A binder for this site has to cover greasy side chains that lie right beside acidic and basic ones, so it must bury hydrophobic surface without stranding a charge. The target is a lipoyl-binding domain-containing protein from an Actinomycetes bacterium, and the binder is a nanobody.

Target: MEEQILTPIIGSEDGQAVLSTWSIKVGDQITVGQVIATIETNKAVLDLESTKKGVVKELLVSAGSEIADLQPLVTVTVE

Starting nanobody: DVQLVESGGGLVQPGGSLRLSCAASESIAGIEYMAWYRQGPGEQRELVAVISSFRRTKYADSVKGRFTISRDNAKNMVYLLMSNLRPEDTAVYYCNRLDGEPWGQGTQVTVSS

Predicted starting complex, target first:
Amino acid sequence: MEEQILTPIIGSEDGQAVLSTWSIKVGDQITVGQVIATIETNKAVLDLESTKKGVVKELLVSAGSEIADLQPLVTVTVE
Amino acid sequence: DVQLVESGGGLVQPGGSLRLSCAASESIAGIEYMAWYRQGPGEQRELVAVISSFRRTKYADSVKGRFTISRDNAKNMVYLLMSNLRPEDTAVYYCNRLDGEPWGQGTQVTVSS
Repeated sequence: MEEQILTPIIGSEDGQAVLSTWSIKVGDQITVGQVIATIETNKAVLDLESTKKGVVKELLVSAGSEIADLQPLVTVTVE
Repeated sequence: DVQLVESGGGLVQPGGSLRLSCAASESIAGIEYMAWYRQGPGEQRELVAVISSFRRTKYADSVKGRFTISRDNAKNMVYLLMSNLRPEDTAVYYCNRLDGEPWGQGTQVTVSS
């Protein structure tokens, strides 16, 4: 079963949020609460934490990409 | 809308400590980021500290090592423990979700010079 992890609601509608780095790769096992990426905003550098447990299937954006609230970021094969 | 009531501010000497509290009217367990902000006289509101739903924290450089944000999802509370306070920490302090509205009235912290 595949599910997506979305950009949290952080007020990024004006293009001021960037997925800065990934800390995971396709094929990695991830758990709930695990930091999977860093998001840079004009207010703070935030840790993106997984809400899913499973295997990373696809990273939907490249590091350095501008991102928006609720934008899909990762596809996970959930367990 | 979630109502937020800040408290715990006051007048304190430099080097002193305060613990701010933020009571939410509804559950905060589903809110990924909770934060404290502050606004000094004639200044824009600035982010001071952020805490995730998994209790990971980030701080503004100006308060790092002196302030500690925490949250208690069961009680719908967010806290800011402030230590080694300085005159430049004087501000009205607000809690909110990240990029949230509306704002509470805030709680005044005054560090005497």

Every structure and outcome here reflects a prediction model's reading of the interface, not a bench measurement. Numbering runs sequentially along each chain, without an antibody scheme. All swaps are made in the binder, each on the incumbent, the best design up to that point.

The first mutant is Asp99Tyr in CDR3, where the aspartate forms a salt bridge with target Lys43. Its predicted affinity is higher than the starting design's. The tyrosine lies against target Ile10, Gly11, Ser12, Thr41 and Lys43 and hydrogen-bonds to Thr41 and Asn42, while binder Tyr37 picks up a bond to Lys43. Broad packing with a polar tip probably outweighs the ion pair. Tyr99 is carried forward.

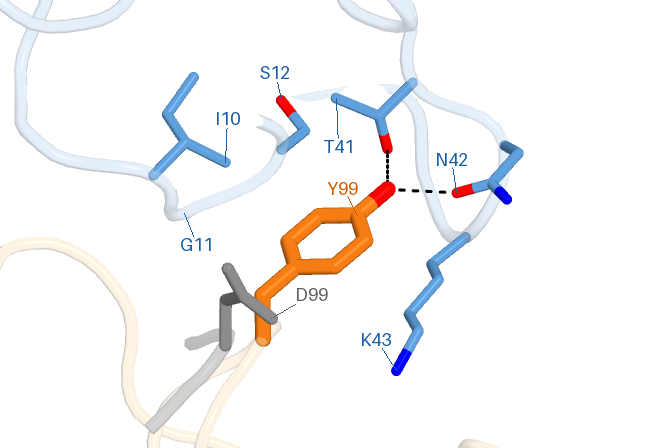
Asp99Tyr near target Ile10, Thr41 and Lys43, with the old side chain gray, the new one orange and target residues blue. Only one of the repeated predictions is pictured each time, with dashes for its possible hydrogen bonds; the discussion ignores those that don't recur across predictions.

Val50Ala shortens a CDR2 residue that only grazes target Leu46. Given this swap, the mutant is expected to fall far short of the incumbent in binding. No reliable pose emerges. So light a contact hardly explains the loss, though the valine may support its neighbors.

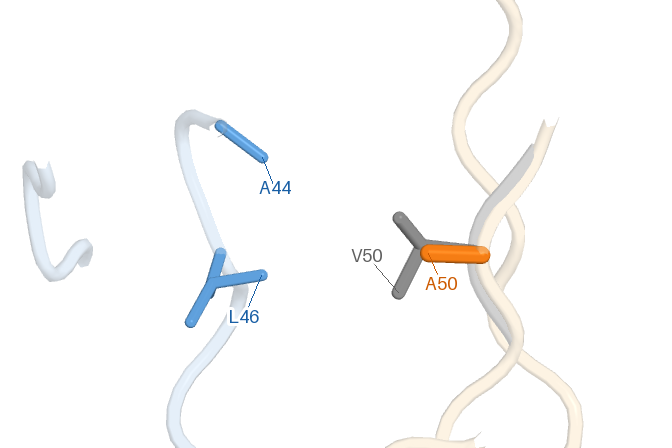
Val50Ala, overlaid on the incumbent's pose, near target Ala44 and Leu46.

Phe54Asp replaces a CDR2 ring that rests on target Val32, Gly33 and Glu49. Relative to the incumbent, modelled binding deteriorates sharply. The complex cannot be placed with confidence, plausibly because the swap removes packing and sets an acid beside Glu49.

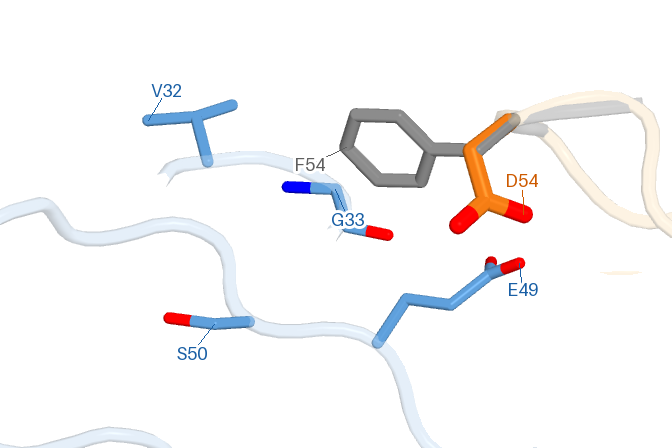
Phe54Asp, overlaid on the incumbent's pose, near target Val32, Gly33 and Glu49.

Arg55Glu and Arg56Asn come together in CDR2. Arg55 has no steady contact, while Arg56 pairs with target Glu49, bonds to the Gly33 backbone and touches Val35 and Asp47. The mutant's computed affinity exceeds the incumbent's. Asn56 hydrogen-bonds to target Glu49, and Glu55 stays unengaged. A compact amide may serve this acid well enough, but neither swap can be credited alone. Both are kept.

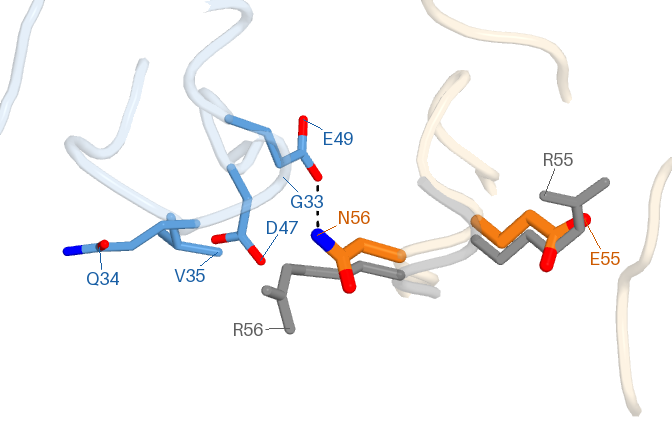
Arg55Glu and Arg56Asn near target Val35, Asp47 and Glu49.

Next, Tyr33Phe is paired with Phe54Ile. Tyr33, in CDR1, covers target Ile10 and Leu46 and bonds to the Asp47 backbone, while Phe54 lies on target Val32, Gly33, Glu49 and now Thr51. The mutant is expected to bind far less well than the incumbent. It has no dependable pose, and either the missing hydroxyl or the missing flat ring could be responsible.

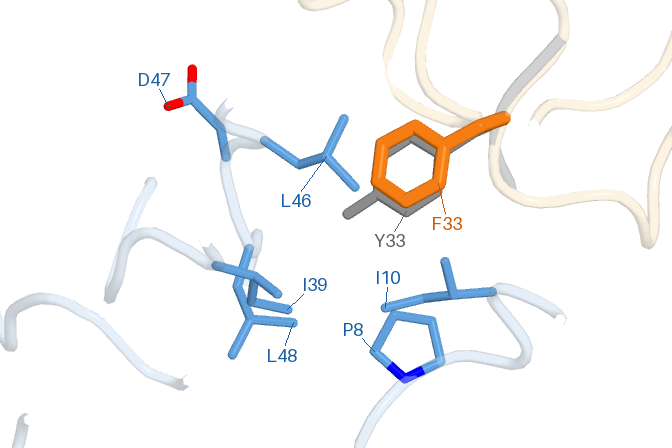
Tyr33Phe, overlaid on the incumbent's pose, near target Ile10, Leu46 and Asp47.

Phe54Asp returns with Asn56Ser, altering the ring over target Val32 and the amide bonded to target Glu49. Predicted binding drops steeply, and the model settles on no arrangement. Asp54 was damaging by itself, so this says little about serine.

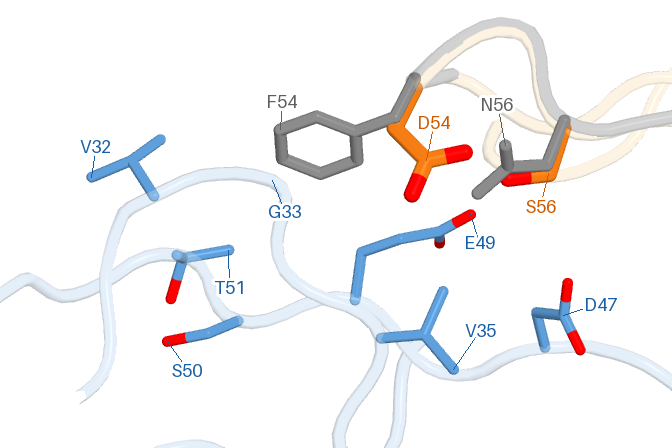
Phe54Asp and Asn56Ser, overlaid on the incumbent's pose, near target Val32 and Glu49.

Tyr33Arg and Ser52Asn change the ring on target Ile10 and Leu46 and a CDR2 hydroxyl bonded to target Glu49. Affinity is predicted to be much lower than the incumbent's, with no trustworthy pose. A charge may sit badly on that greasy patch, or asparagine may crowd the serine's spot.

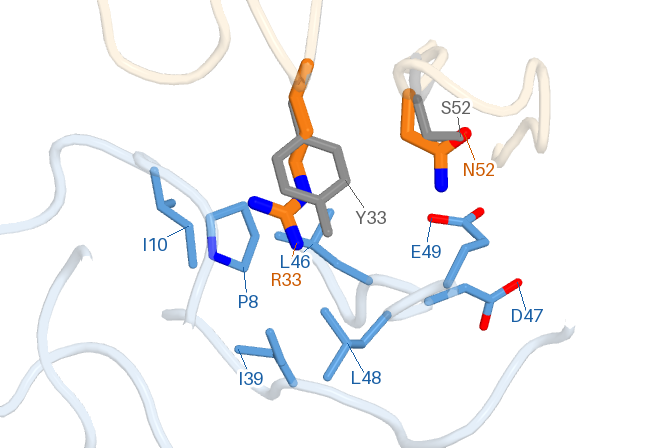
Tyr33Arg and Ser52Asn, overlaid on the incumbent's pose, near target Ile10, Leu46 and Glu49.

Lys58Tyr replaces the CDR2 lysine that forms a salt bridge with target Asp47. The mutant is expected to trail the incumbent by a wide margin. Its placement is uncertain, and the likely cost is leaving Asp47 without its countercharge.

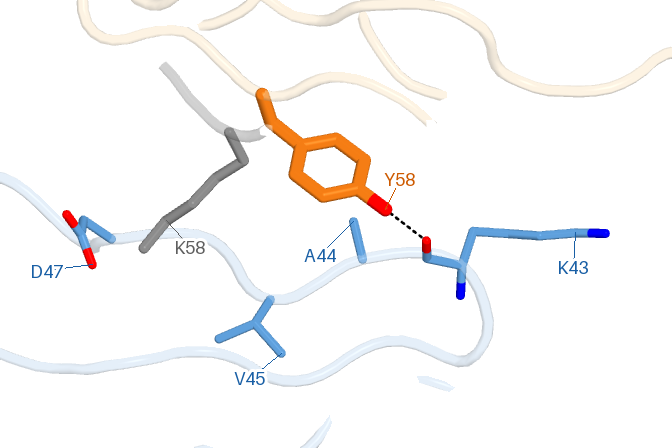
Lys58Tyr near target Val45 and Asp47.

Glu32Ile alters a CDR1 residue that touches target Pro8 and sits near the like charge of target Glu49. Modelled binding deteriorates severely, and no firm pose is found. Removing a repulsion ought to help, so the contacts do not explain this result.

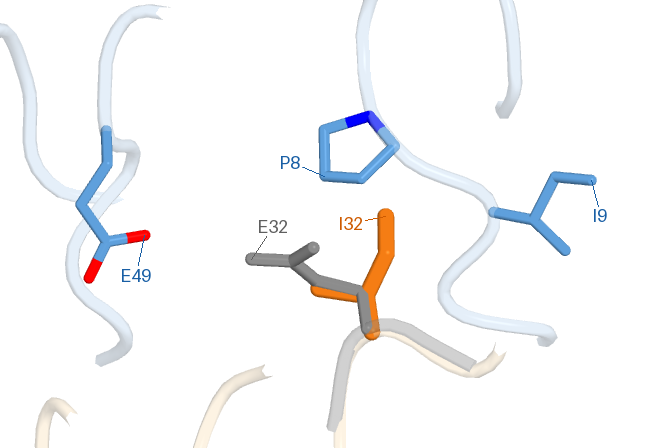
Glu32Ile, overlaid on the incumbent's pose, near target Pro8 and Glu49.

Ser53Arg in CDR2 accompanies Leu98Phe in CDR3. Ser53 has no lasting contact, while Leu98 touches target Lys43 and Leu46 and makes a backbone hydrogen bond to Lys43. The mutant's predicted affinity is higher than the incumbent's. Phe98 retains these contacts and extends to target Ile10, Thr41 and Ala44, and binder Tyr99 now bonds to target Asp14. Fuller packing is a plausible cause, though Arg53, which makes no steady contact, cannot be ruled out. Both swaps stay.

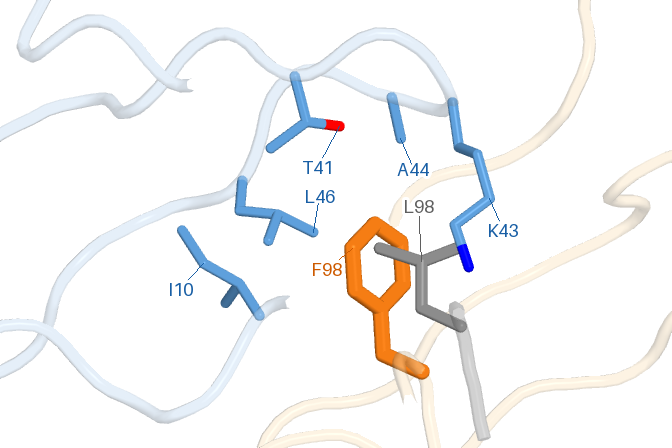
Leu98Phe among target Ile10, Thr41, Lys43, Ala44 and Leu46.

Tyr33Trp enlarges the ring that meets target Pro8, Ile10 and Leu46 and bonds to the Asp47 backbone. The mutant is expected to fall well short of the incumbent. Tryptophan covers the same residues but loses the hydrogen bond, and binder Leu47, Val50 and Tyr99 also shed contacts. The position seems to need tyrosine's size and hydroxyl.

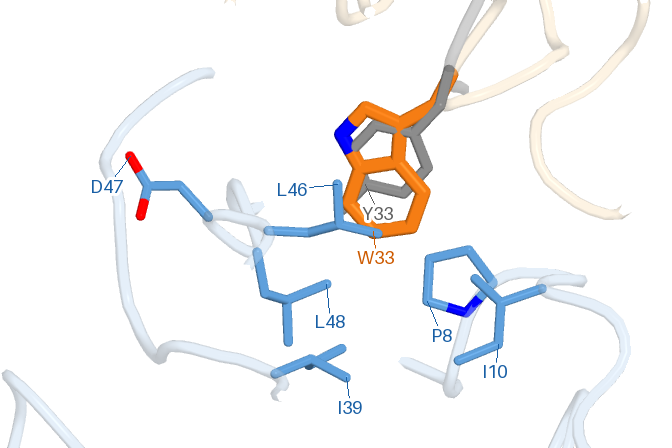
Tyr33Trp near target Pro8, Ile10, Leu46 and Asp47.

Ala29Ser, at a CDR1 position with no steady contact, joins Phe54Asp, which again takes the ring off target Val32, Gly33 and Glu49. Computed binding worsens greatly, without a credible pose. Asp54 is probably sufficient to explain it.

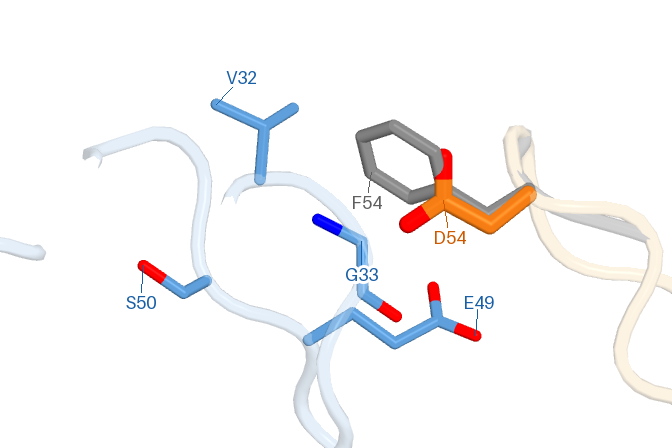
Phe54Asp, overlaid on the incumbent's pose, beside target Val32, Gly33 and Glu49.

Ser52Gly removes the hydroxyl that bonds to target Glu49. Predicted affinity is far below the incumbent's, and the docking is unresolved. The lost bond may be the cause, perhaps along with a looser CDR2.

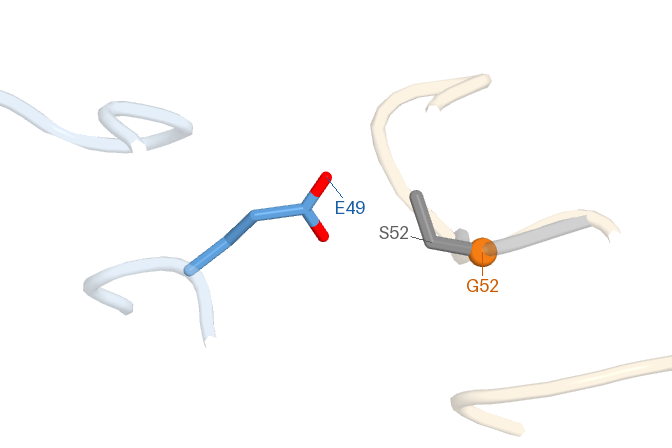
Ser52Gly, overlaid on the incumbent's pose, beside target Glu49.

Tyr33Ser trims the residue spanning target Pro8, Ile10, Leu46 and the Asp47 backbone. The mutant is expected to bind much more weakly, and it finds no reliable pose. Serine has a hydroxyl but presumably lacks both the reach to use it and the surface to cover the patch.

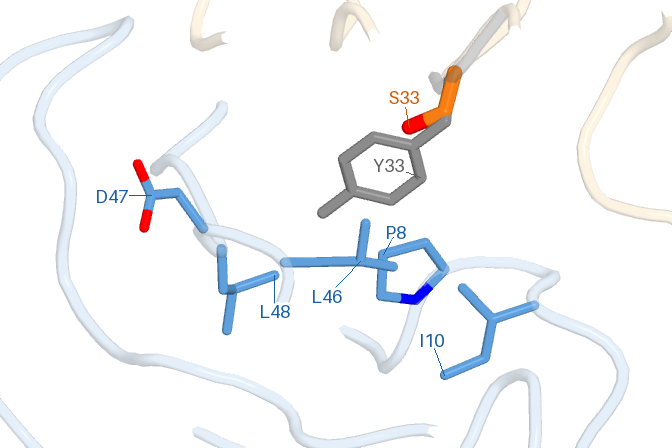
Tyr33Ser, overlaid on the incumbent's pose, near target Pro8, Ile10 and Leu46.

Lys58Thr puts a short, neutral residue in place of target Asp47's salt-bridge partner. Modelled binding declines steeply, with no confident placement. As with tyrosine here, the missing charge is a likely contributor.

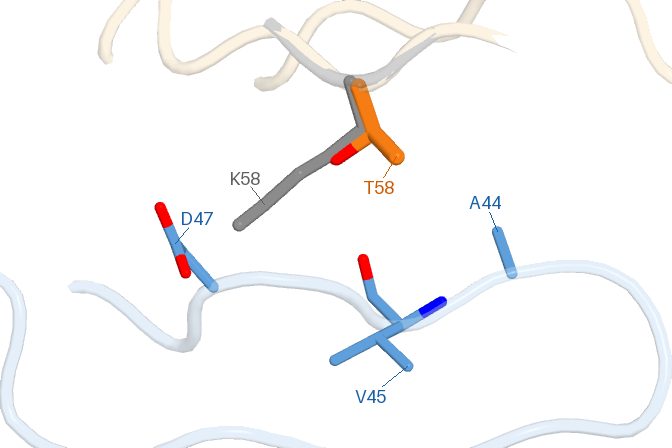
Lys58Thr, overlaid on the incumbent's pose, near target Val45 and Asp47.

Tyr99Phe deletes the hydroxyl from a residue that lies on target Ile10 and Gly11 and bonds to Asp14. Its computed affinity is far lower than the incumbent's. The ring still meets target Ile10 and Gly11 and touches Lys43, but the Asp14 bond is gone, and binder Tyr37 and Leu47 let go of Lys43. The hydroxyl apparently anchors this end of the interface.

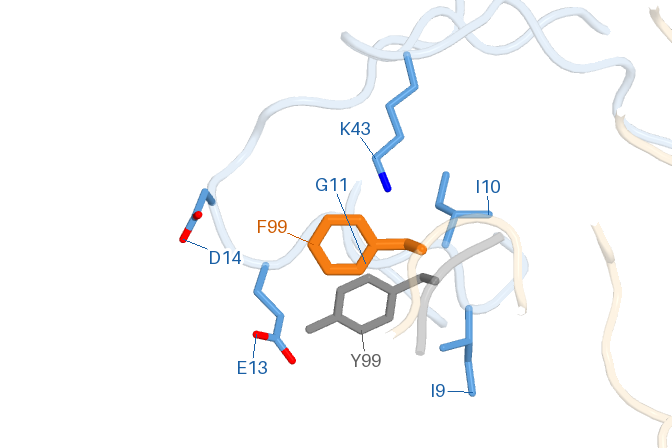
Tyr99Phe near target Ile10, Gly11, Asp14 and Lys43.

Tyr33Trp and Tyr99Lys replace the tyrosines bonded to the target's Asp47 backbone and Asp14, respectively. The mutant is expected to lag far behind the incumbent. Lys99 bonds to target Asn42 and the Gly11 backbone, but both tyrosine bonds vanish, as do those from binder Tyr37 and Phe98 to target Lys43. Trp33 was already costly alone, so lysine's share is unclear.

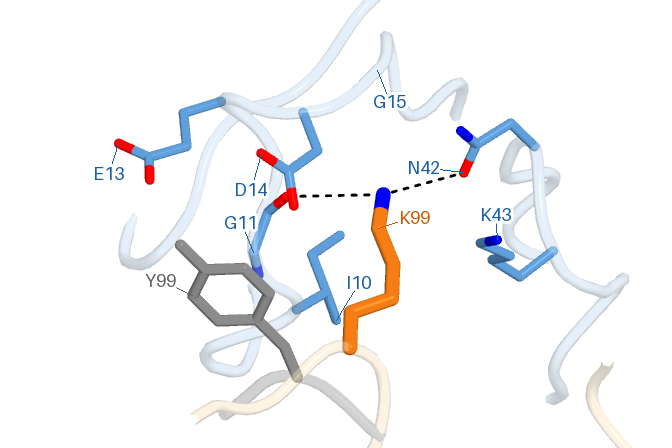
Tyr99Lys near target Gly11, Asp14, Asn42 and Lys43.

Asn56Lys replaces the amide bonded to target Glu49. Predicted binding deteriorates, though less drastically than in the other losses. The lysine leaves Glu49 to touch target Val35 and pair with Asp47. Binder Lys58 already serves that acid, so the new bridge may add less than the old bond did.

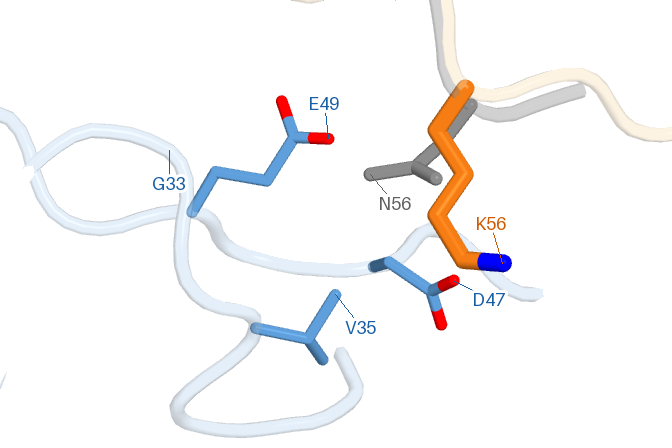
Asn56Lys near target Val35, Asp47 and Glu49.

Phe54Thr and Lys58Arg change the ring on target Val32, Gly33 and Glu49 and the partner of target Asp47. Modelled affinity is much lower than the incumbent's. Thr54 bonds to target Glu49 but abandons Val32 and Gly33, while Arg58 preserves the salt bridge and touches Val45. Lost ring packing would fit the other results at position 54, but arginine is not tested alone.

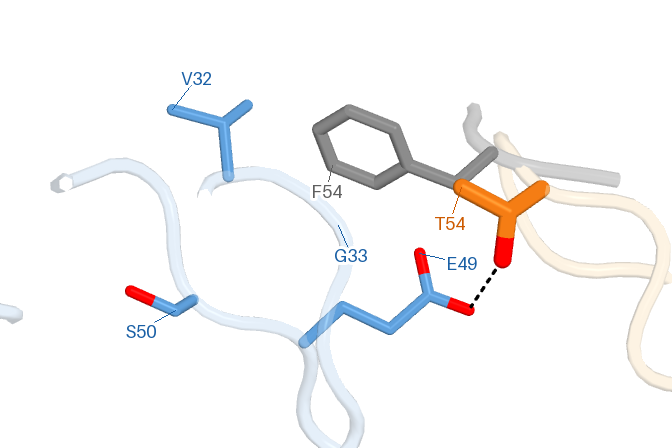
Phe54Thr near target Val32, Gly33 and Glu49.

The best design overall carries Ser53Arg, Arg55Glu, Arg56Asn, Leu98Phe and Asp99Tyr. It is predicted to bind far better than the start, with moderate confidence in its interface.

Final nanobody: DVQLVESGGGLVQPGGSLRLSCAASESIAGIEYMAWYRQGPGEQRELVAVISRFENTKYADSVKGRFTISRDNAKNMVYLLMSNLRPEDTAVYYCNRFYGEPWGQGTQVTVSS

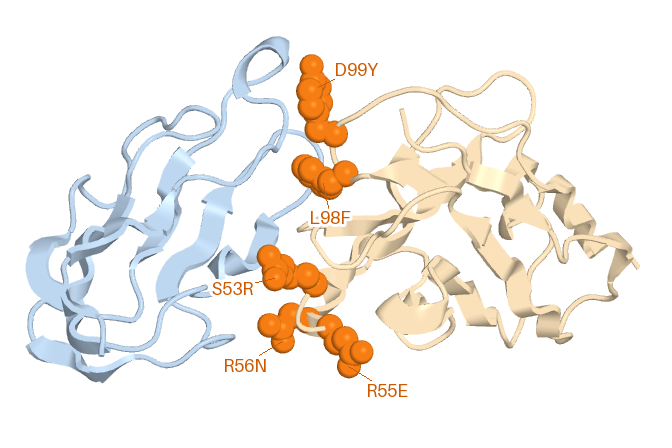
The final complex, with the target pale blue, the binder pale orange and the changed side chains as orange spheres.

The predictions favor aromatic cover for the target's hydrophobic surface, with precisely placed polar groups at its edges. Binder Tyr33 and Phe98 share target Ile10 and Leu46, with Val50 alongside, and Phe54 lies over target Val32 and Gly33. Positions 33 and 99 both call for tyrosine, bonding to the target's Asp47 backbone and Asp14. Target Glu49 is best met by the small neutral donors Ser52 and Asn56, target Asp47 by the charge of Lys58, and target Lys43 by Tyr37 and the backbone of Phe98.

The same predictions argue against resizing Tyr33, stripping the hydroxyl from Ser52 or Tyr99, putting an acid at 54, neutralizing 58, or trading Asn56's bond for an extra salt bridge. They also favor keeping binder Val50 and Glu32, which matter more than their contacts suggest.